# Shaping a minibinder for an archaeal ASCH domain protein

Our target is an ASCH domain-containing protein from Thermoprotei, and the sequence shown may be just one domain of it. The site we consider is mostly helical, mixing aliphatic and charged side chains, with strands and loops alongside.

Target sequence: MPRPLMFSKKYLEDLLKGTKLSTVRLGNVKYRVGDEVLVYCGGLVLGRARITGVKRKRFIDLTEEDAVMDGFPSLRDLLKALKQHYPNLKANTPLTVIRFEWIEKFEAPLSDTEYSWRYELPPIEVARLALEKLNSLSLDERIVLEALVEGGSVRAAARKLGGLSLRPLVRGVLRHAAEKLVEKGLLRYRV

Our starting minibinder, 63 residues long: MTEEFQKRIMRLAFKVKMGEVKKYNPGLSDEEILAKFEKLKKEGAFEEIVSMDPEEAVERVLQ

Folding the sequences together gives this model.
Amino acid sequence: MPRPLMFSKKYLEDLLKGTKLSTVRLGNVKYRVGDEVLVYCGGLVLGRARITGVKRKRFIDLTEEDAVMDGFPSLRDLLKALKQHYPNLKANTPLTVIRFEWIEKFEAPLSDTEYSWRYELPPIEVARLALEKLNSLSLDERIVLEALVEGGSVRAAARKLGGLSLRPLVRGVLRHAAEKLVEKGLLRYRV
Amino acid sequence: MTEEFQKRIMRLAFKVKMGEVKKYNPGLSDEEILAKFEKLKKEGAFEEIVSMDPEEAVERVLQ
């Protein structure tokens, strides 16, 4: 089983976009160039990647290129984030810059509706409320939400609509409806 | 099921993806976004784009 490479959930978007292709760790690491790893972020498994670089640097030796590869707009932003994470960093503190490339990004883990669902009501109850309260839904949006209520899950709704490849459509319609309910004061975010 | 129903669902999926591209790229005009989608349609990539999550779809459309 490939070793995990773990990331804070705040980097989820950057990892999915592919703009974050490195990470900086304190001290030595056990990864080697060529290793396959499972990328974890916030308790989700995002995919498989291959380590393409492992380079020891002192804190003072980090560069703008290191920052850009790590998904930061500037070296200053990278250094600020590192200081937050490691408060005792000094100029000669040893770090390791790990670079990687994606082998495969998994479809399912990012879309864990339980983890990323921000609303106080469960998805099916939100769909039901939207059908009842929103008069601005198009006919096709209503069809999608009705499939969700009838099917009892995003997976079942997607199958009713033509196949599992339509799960992102179902989620997109549902989130749009949820935001309209929040705007009307009929739904709140979870605390 | 019916070919007409599938066309309607795909049209809705198209609208959802356009909205996502616009949200992530507010400086692009609707015409610029449509041109990119028409290119993908000619390439036969449109159904693949529909099956992507927003971040990946936006990146692919803007290539």
């Amino acid at each position: 089983m490939p070793r995990p490479l773990m990331f804070s959930k705040k980097y989820l978007e950057d990892l999915l976009k592919g703009t974050k292709l490195s990470t900086v760790r304190l001290g030595n690491v056990k990864y080697r160039v060529g290793d396959e790893v499972l990328v974890y972020c916030g308790g989700l498994v995002l995919g498989r990647a291959r380590i393409t670089g492992v380079k020891r640097k002192r804190f003072i030796d980090l560069t703008e290129e290191d920052a850009v590869m790590d998904g930061f707009p500037s070296l200053r932003d990278l250094l600020k984030a590192l200081k937050q994470h490691y408060p005792n960093l000094k100029a000669n503190t040893p770090l390791t810059v790990i670079r990687f490339e994606w082998i495969e990004k998994f479809e399912a883990p990012l879309s864990d509706t339980e983890y990323s669902w921000r609303y106080e009501l469960p998805p099916i109850e939100v769909a039901r409320l939207a059908l009842e309260k929103l008069n601005s839904l198009s006919l096709d949006e209503r069809i999608v939400l009705e499939a969700l209520v009838e099917g009892g899950s995003v997976r079942a709704a997607a199958r009713k609509l033509g196949g599992l490849s339509l799960r992102p459509l179902v989620r997109g319609v549902l989130r749009h409806a949820a935001e309209k309910l929040v705007e009307k004061g009929l739904l709140r975010y979870r605390v | 099921m019916t070919e007409e129903f599938q066309k309607r669902i795909m049209r809705l999926a198209f609208k959802v993806k356009m909205g996502e591209v616009k949200k992530y790229n507010p400086g692009l005009s609707d015409e610029e976004i449509l041109a990119k989608f028409e290119k993908l349609k000619k390439e036969g990539a449109f159904e693949e784009i529909v099956s992507m999550d927003p971040e990946e779809a936006v990146e692919r459309v803007l290539q």

All the structures and outcomes here are computed predictions, and none comes from an experiment. Each mutant carries one change to the binder, and we compare it with the parent, meaning the best design so far.

## The binder's later helices and the target's helical face

We begin in helix 4 with E55->D, where the glutamate has no consistent partner on the target. The change is predicted to be deleterious. The mutant cannot be placed on the target with confidence, although aspartate keeps the charge and is only one methylene shorter. The contacts offer no explanation, but aspartate's poor helix-forming tendency may contribute.

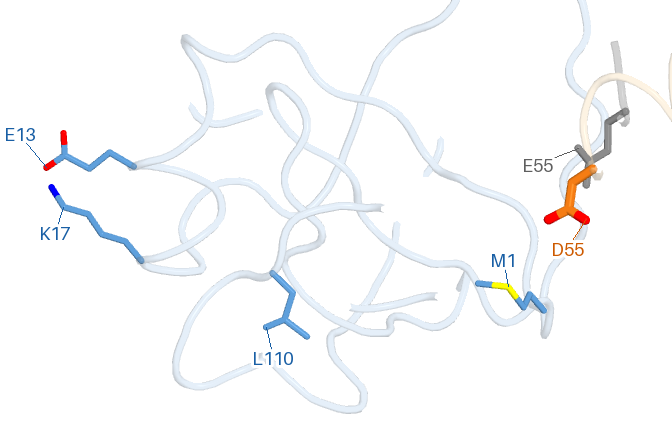
E55->D with target M1, E13, K17 and L110, the old side chain in gray, the new one in orange and target residues in blue. Only one of the repeated predictions is pictured each time, with dashes for its possible hydrogen bonds; the description keeps to bonds found in a majority of the models.

In helix 3, S51->V replaces a serine that rests against target S165. This mutant is predicted to bind far worse, and no reliable binding arrangement emerges. Perhaps the close approach suits a small polar side chain and leaves too little room for a branched one.

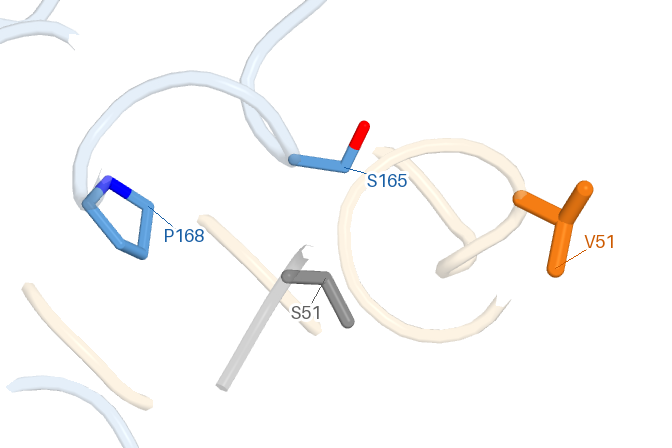
S51->V overlaid on the parent's pose, with target S165 and P168.

V16->S takes us to helix 1, where the valine only grazes target L169 and V173. The change is expected to reduce affinity sharply, and the binder's placement becomes uncertain. Even a light contact can help cover a hydrophobic patch, which a small polar serine probably does poorly.

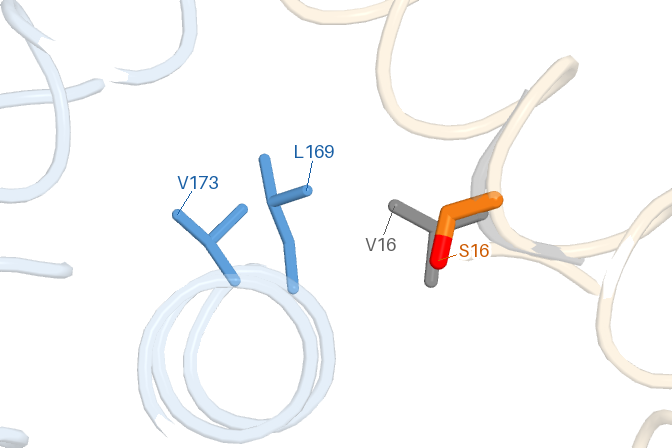
V16->S overlaid on the parent's pose, with target L169 and V173.

Next is D53->F, at a loop aspartate that forms a salt bridge with target R171. It is predicted to destabilize the complex severely. We have no trustworthy contacts for the phenylalanine, but a likely cost is that the arginine loses its negative partner.

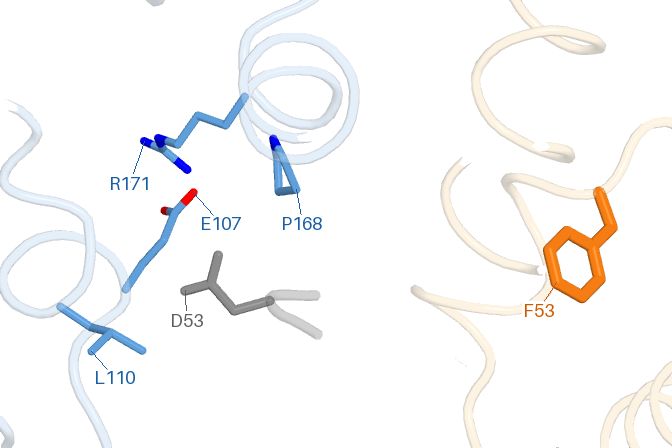
D53->F overlaid on the parent's pose, with target E107, L110, P168 and R171.

Back in helix 1, R8->D changes an arginine that lies against target D140 and makes a salt bridge with it. The mutant is predicted to bind far worse, with no well-defined position on the target. Reversing the charge presumably removes an attraction and brings two carboxylates together. The starting design is still our parent.

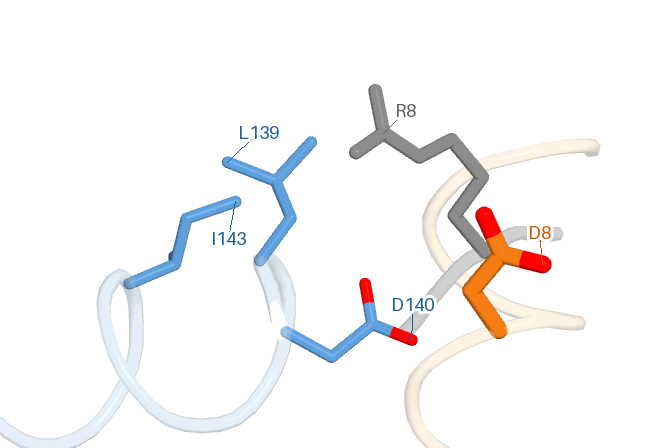
R8->D with target L139, D140 and I143.

## Along helix 1, and over to helix 2

Y24->M sits at the end of helix 1, where the tyrosine makes no lasting contact with the target. This change is predicted to be beneficial, and the mutant becomes the parent. The new methionine meets target M6, on a strand. A flexible nonpolar chain may settle there more easily than a rigid ring.

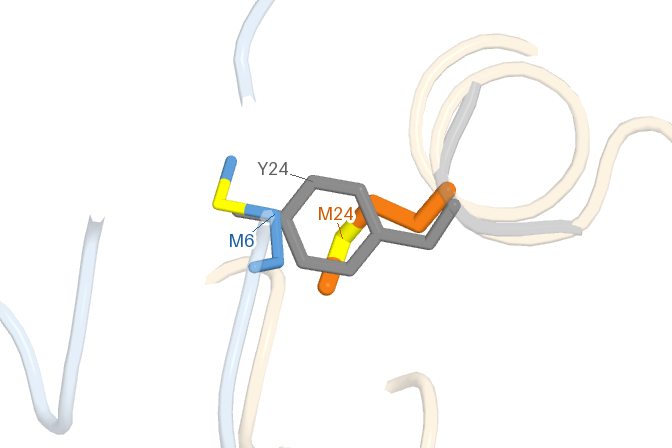
Y24->M with target M6, the previous binder overlaid on the new pose.

In helix 2, K41->F replaces a lysine that also lacks a regular target partner. It is predicted to be strongly deleterious, leaving the binding geometry unresolved. Interface contacts do not account for this. One possibility is that exchanging a charge for a bulky hydrophobic ring disturbs the binder's own fold.

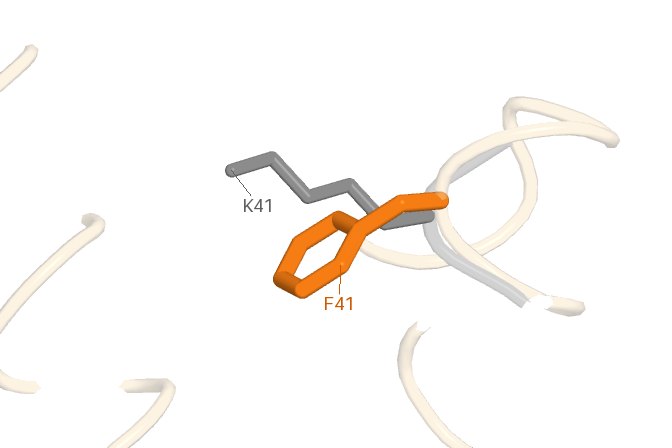
K41->F overlaid on the parent's pose, with no target residue near enough to draw.

L12->M changes a helix 1 leucine nestled against target D140, E141 and L169. The mutant is predicted to bind far worse, and we get no dependable picture of its interface. Both side chains are nonpolar and similar in size, so this spot probably depends on leucine's branched shape.

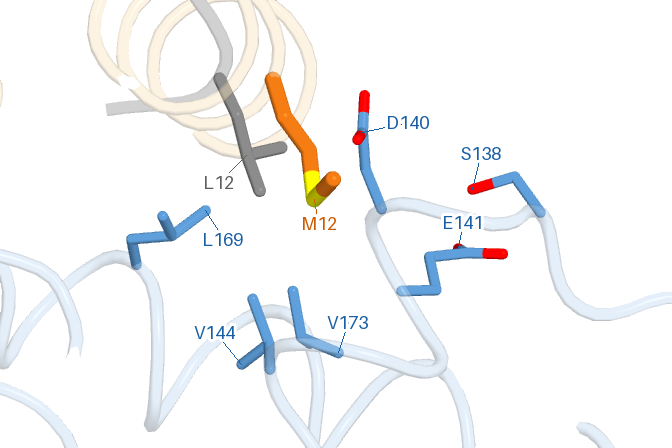
L12->M with target S138, D140, E141, V144, L169 and V173.

Near the start of the same helix, F5->E replaces a ring that leans on target I143. This is expected to reduce affinity. The glutamate finds no stable partner, and the effect spreads: binder I9 loses target L166, and binder V16 loses target G172. The ring's hydrophobic contact seems to help seat the whole helix.

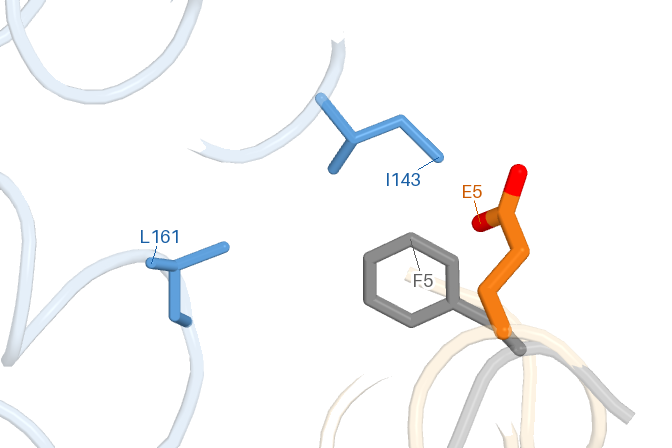
F5->E with target I143 and L161.

## Helix 4 and the connecting loops

Our parent carries only Y24->M as we try E59->N, at a helix 4 glutamate that hydrogen-bonds to target S8. The change is predicted to destabilize the complex. Asparagine keeps no regular contact with the target, plausibly because it is too short to hold that bond or to reach a substitute.

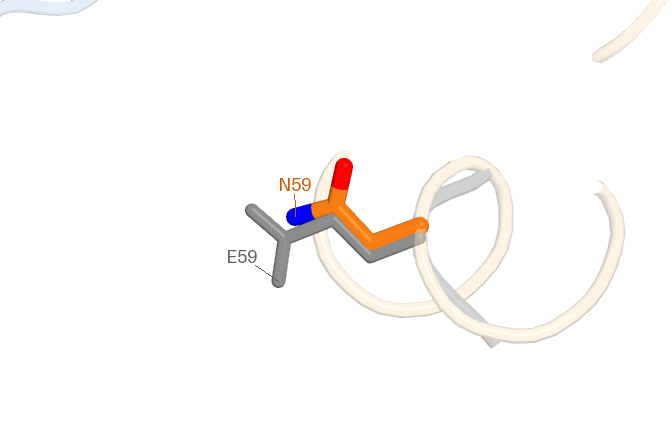
E59->N, the previous binder overlaid on the new pose, with no target residue close enough to show.

E59->Y replaces the same glutamate, the partner of target S8. This change is predicted to be neutral, so we keep the parent. The tyrosine lies against target H85 and hydrogen-bonds to it, while binder E55 gains contact with target F7 and binder Q63 with target P87. These interactions may simply offset the lost bond.

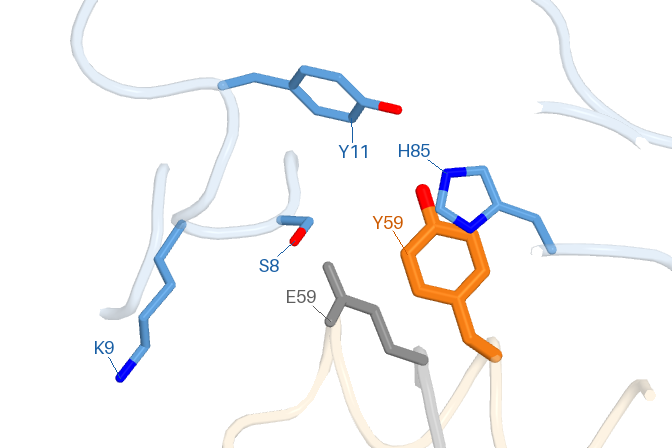
E59->Y with target S8, K9, Y11 and H85.

With D53->L we return to the loop aspartate paired with target R171. The mutant is predicted to bind far worse, and its position on the target is uncertain. Leucine resembles aspartate in outline yet fares like phenylalanine, which suggests that the loss of charge matters more than bulk.

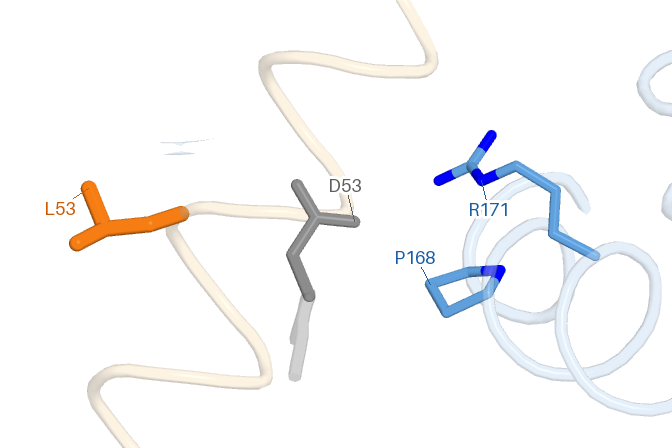
D53->L overlaid on the parent's pose, with target P168 and R171.

N25->L lies in the loop after helix 1, where the asparagine just brushes target Y86. It is expected to enhance affinity, and we carry it forward with Y24->M. The leucine has no persistent target contact, so direct packing does not explain the gain. It might favor a useful local backbone shape.

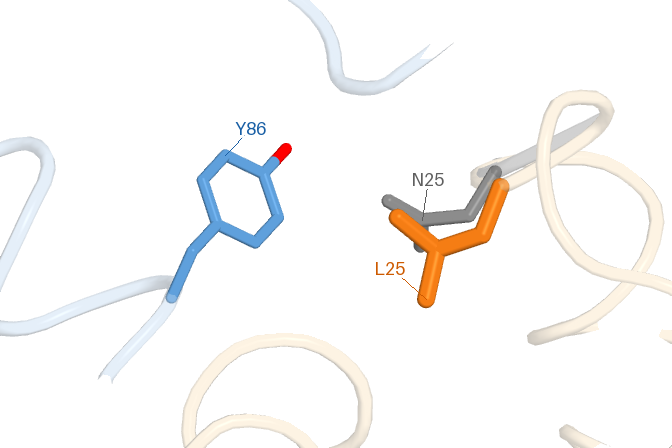
N25->L with target Y86.

## On and around the two contact patches

On the target's helical face, R8->F again replaces the binder arginine that lies against target D140 and pairs with its charge. The change is predicted to be strongly deleterious, and no convincing complex emerges. Since an uncharged ring is also very costly, repulsion cannot be the whole story at this position; the salt bridge itself probably matters.

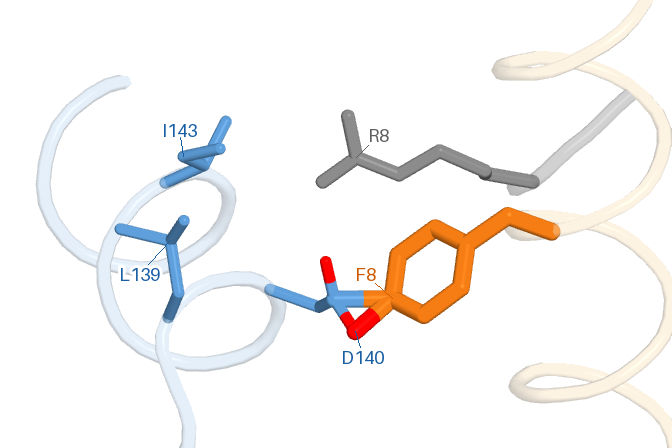
R8->F with target L139, D140 and I143.

Over by the target's strands, E55->V changes a helix 4 glutamate that, in this parent, hydrogen-bonds to the backbone of target G43. The change is predicted to be neutral and is not kept. Valine touches target M6, Y40 and G43, while binder M24 picks up target P4 and binder V58 picks up target M6. Nonpolar packing apparently makes up for the hydrogen bond, something aspartate would be poorly equipped to supply.

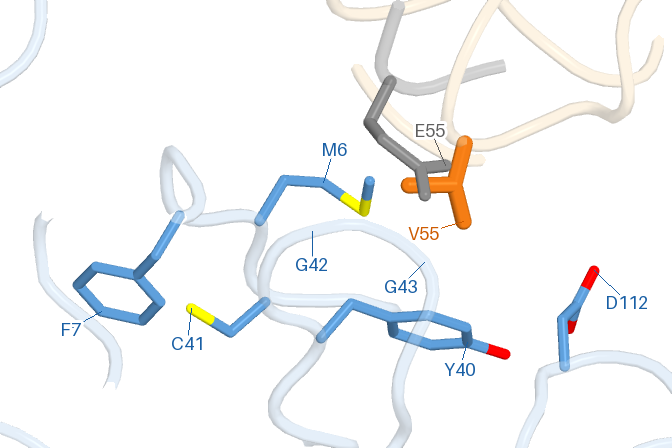
E55->V with target residues including M6, F7, Y40 and G43.

In helix 3, F46->K replaces a phenylalanine with no sustained target contact. The mutant is predicted to bind better and becomes the parent. Lysine has no regular target partner either, and binder M24 even loses its contact with target M6, so the contacts leave the gain unexplained. A charged side chain here may change how the binder's helices sit together.

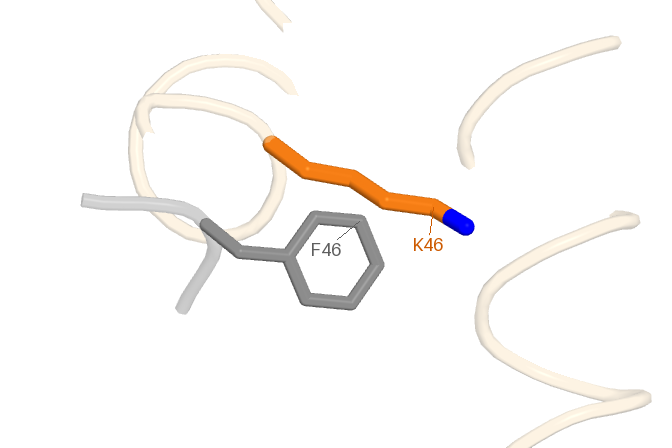
F46->K, with no target residue within drawing distance.

## The interface as a whole

The best design in the series combines Y24->M/N25->L/F46->K: MTEEFQKRIMRLAFKVKMGEVKKMLPGLSDEEILAKFEKLKKEGAKEEIVSMDPEEAVERVLQ

It is predicted to bind far better than the starting design, and its interface is modelled with confidence.

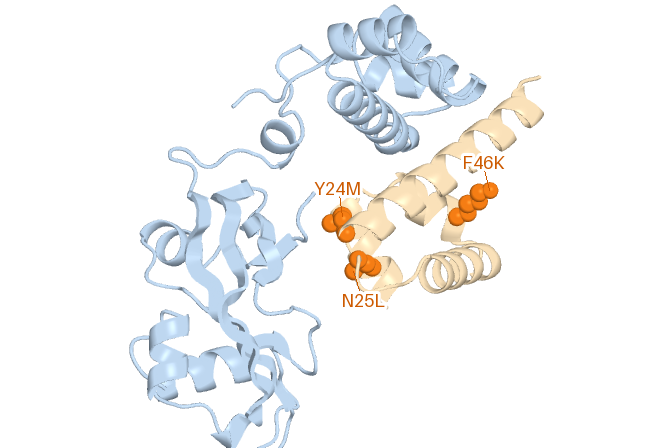
The whole final complex, with the target in pale blue, the binder in pale orange and the side chains of Y24->M/N25->L/F46->K as orange spheres.

So what does this target want from a binder? The predictions favor a helix that lays a nonpolar stripe along its helical face: binder F5 on target I143, I9 on target L166, and L12, A13 and V16 around target L169. Among the side chains compared, they prefer an aromatic ring at binder position 5, leucine at 12 and valine at 16. Polar contacts border the stripe, with binder Q6 hydrogen-bonding to the backbone of target L161 and the positive R8 pairing with target D140.

At the strands, binder M24 meets target P4, while binder E55 lies against target M6 and Y40 and hydrogen-bonds to the latter. This side looks more tolerant: valine at binder position 55 and tyrosine at 59 each trade one set of contacts for another, without a predicted gain. The predictions also favor binder L25 and K46, though neither has a direct hold on the target.

They argue for keeping the binder's small S51, acidic D53 and charged K41, even though none is among the final design's main contacts. And they argue against polar side chains in the stripe, methionine at position 12, loss of the positive charge at 8, and shortening the helix 4 glutamates to aspartate at 55 or asparagine at 59.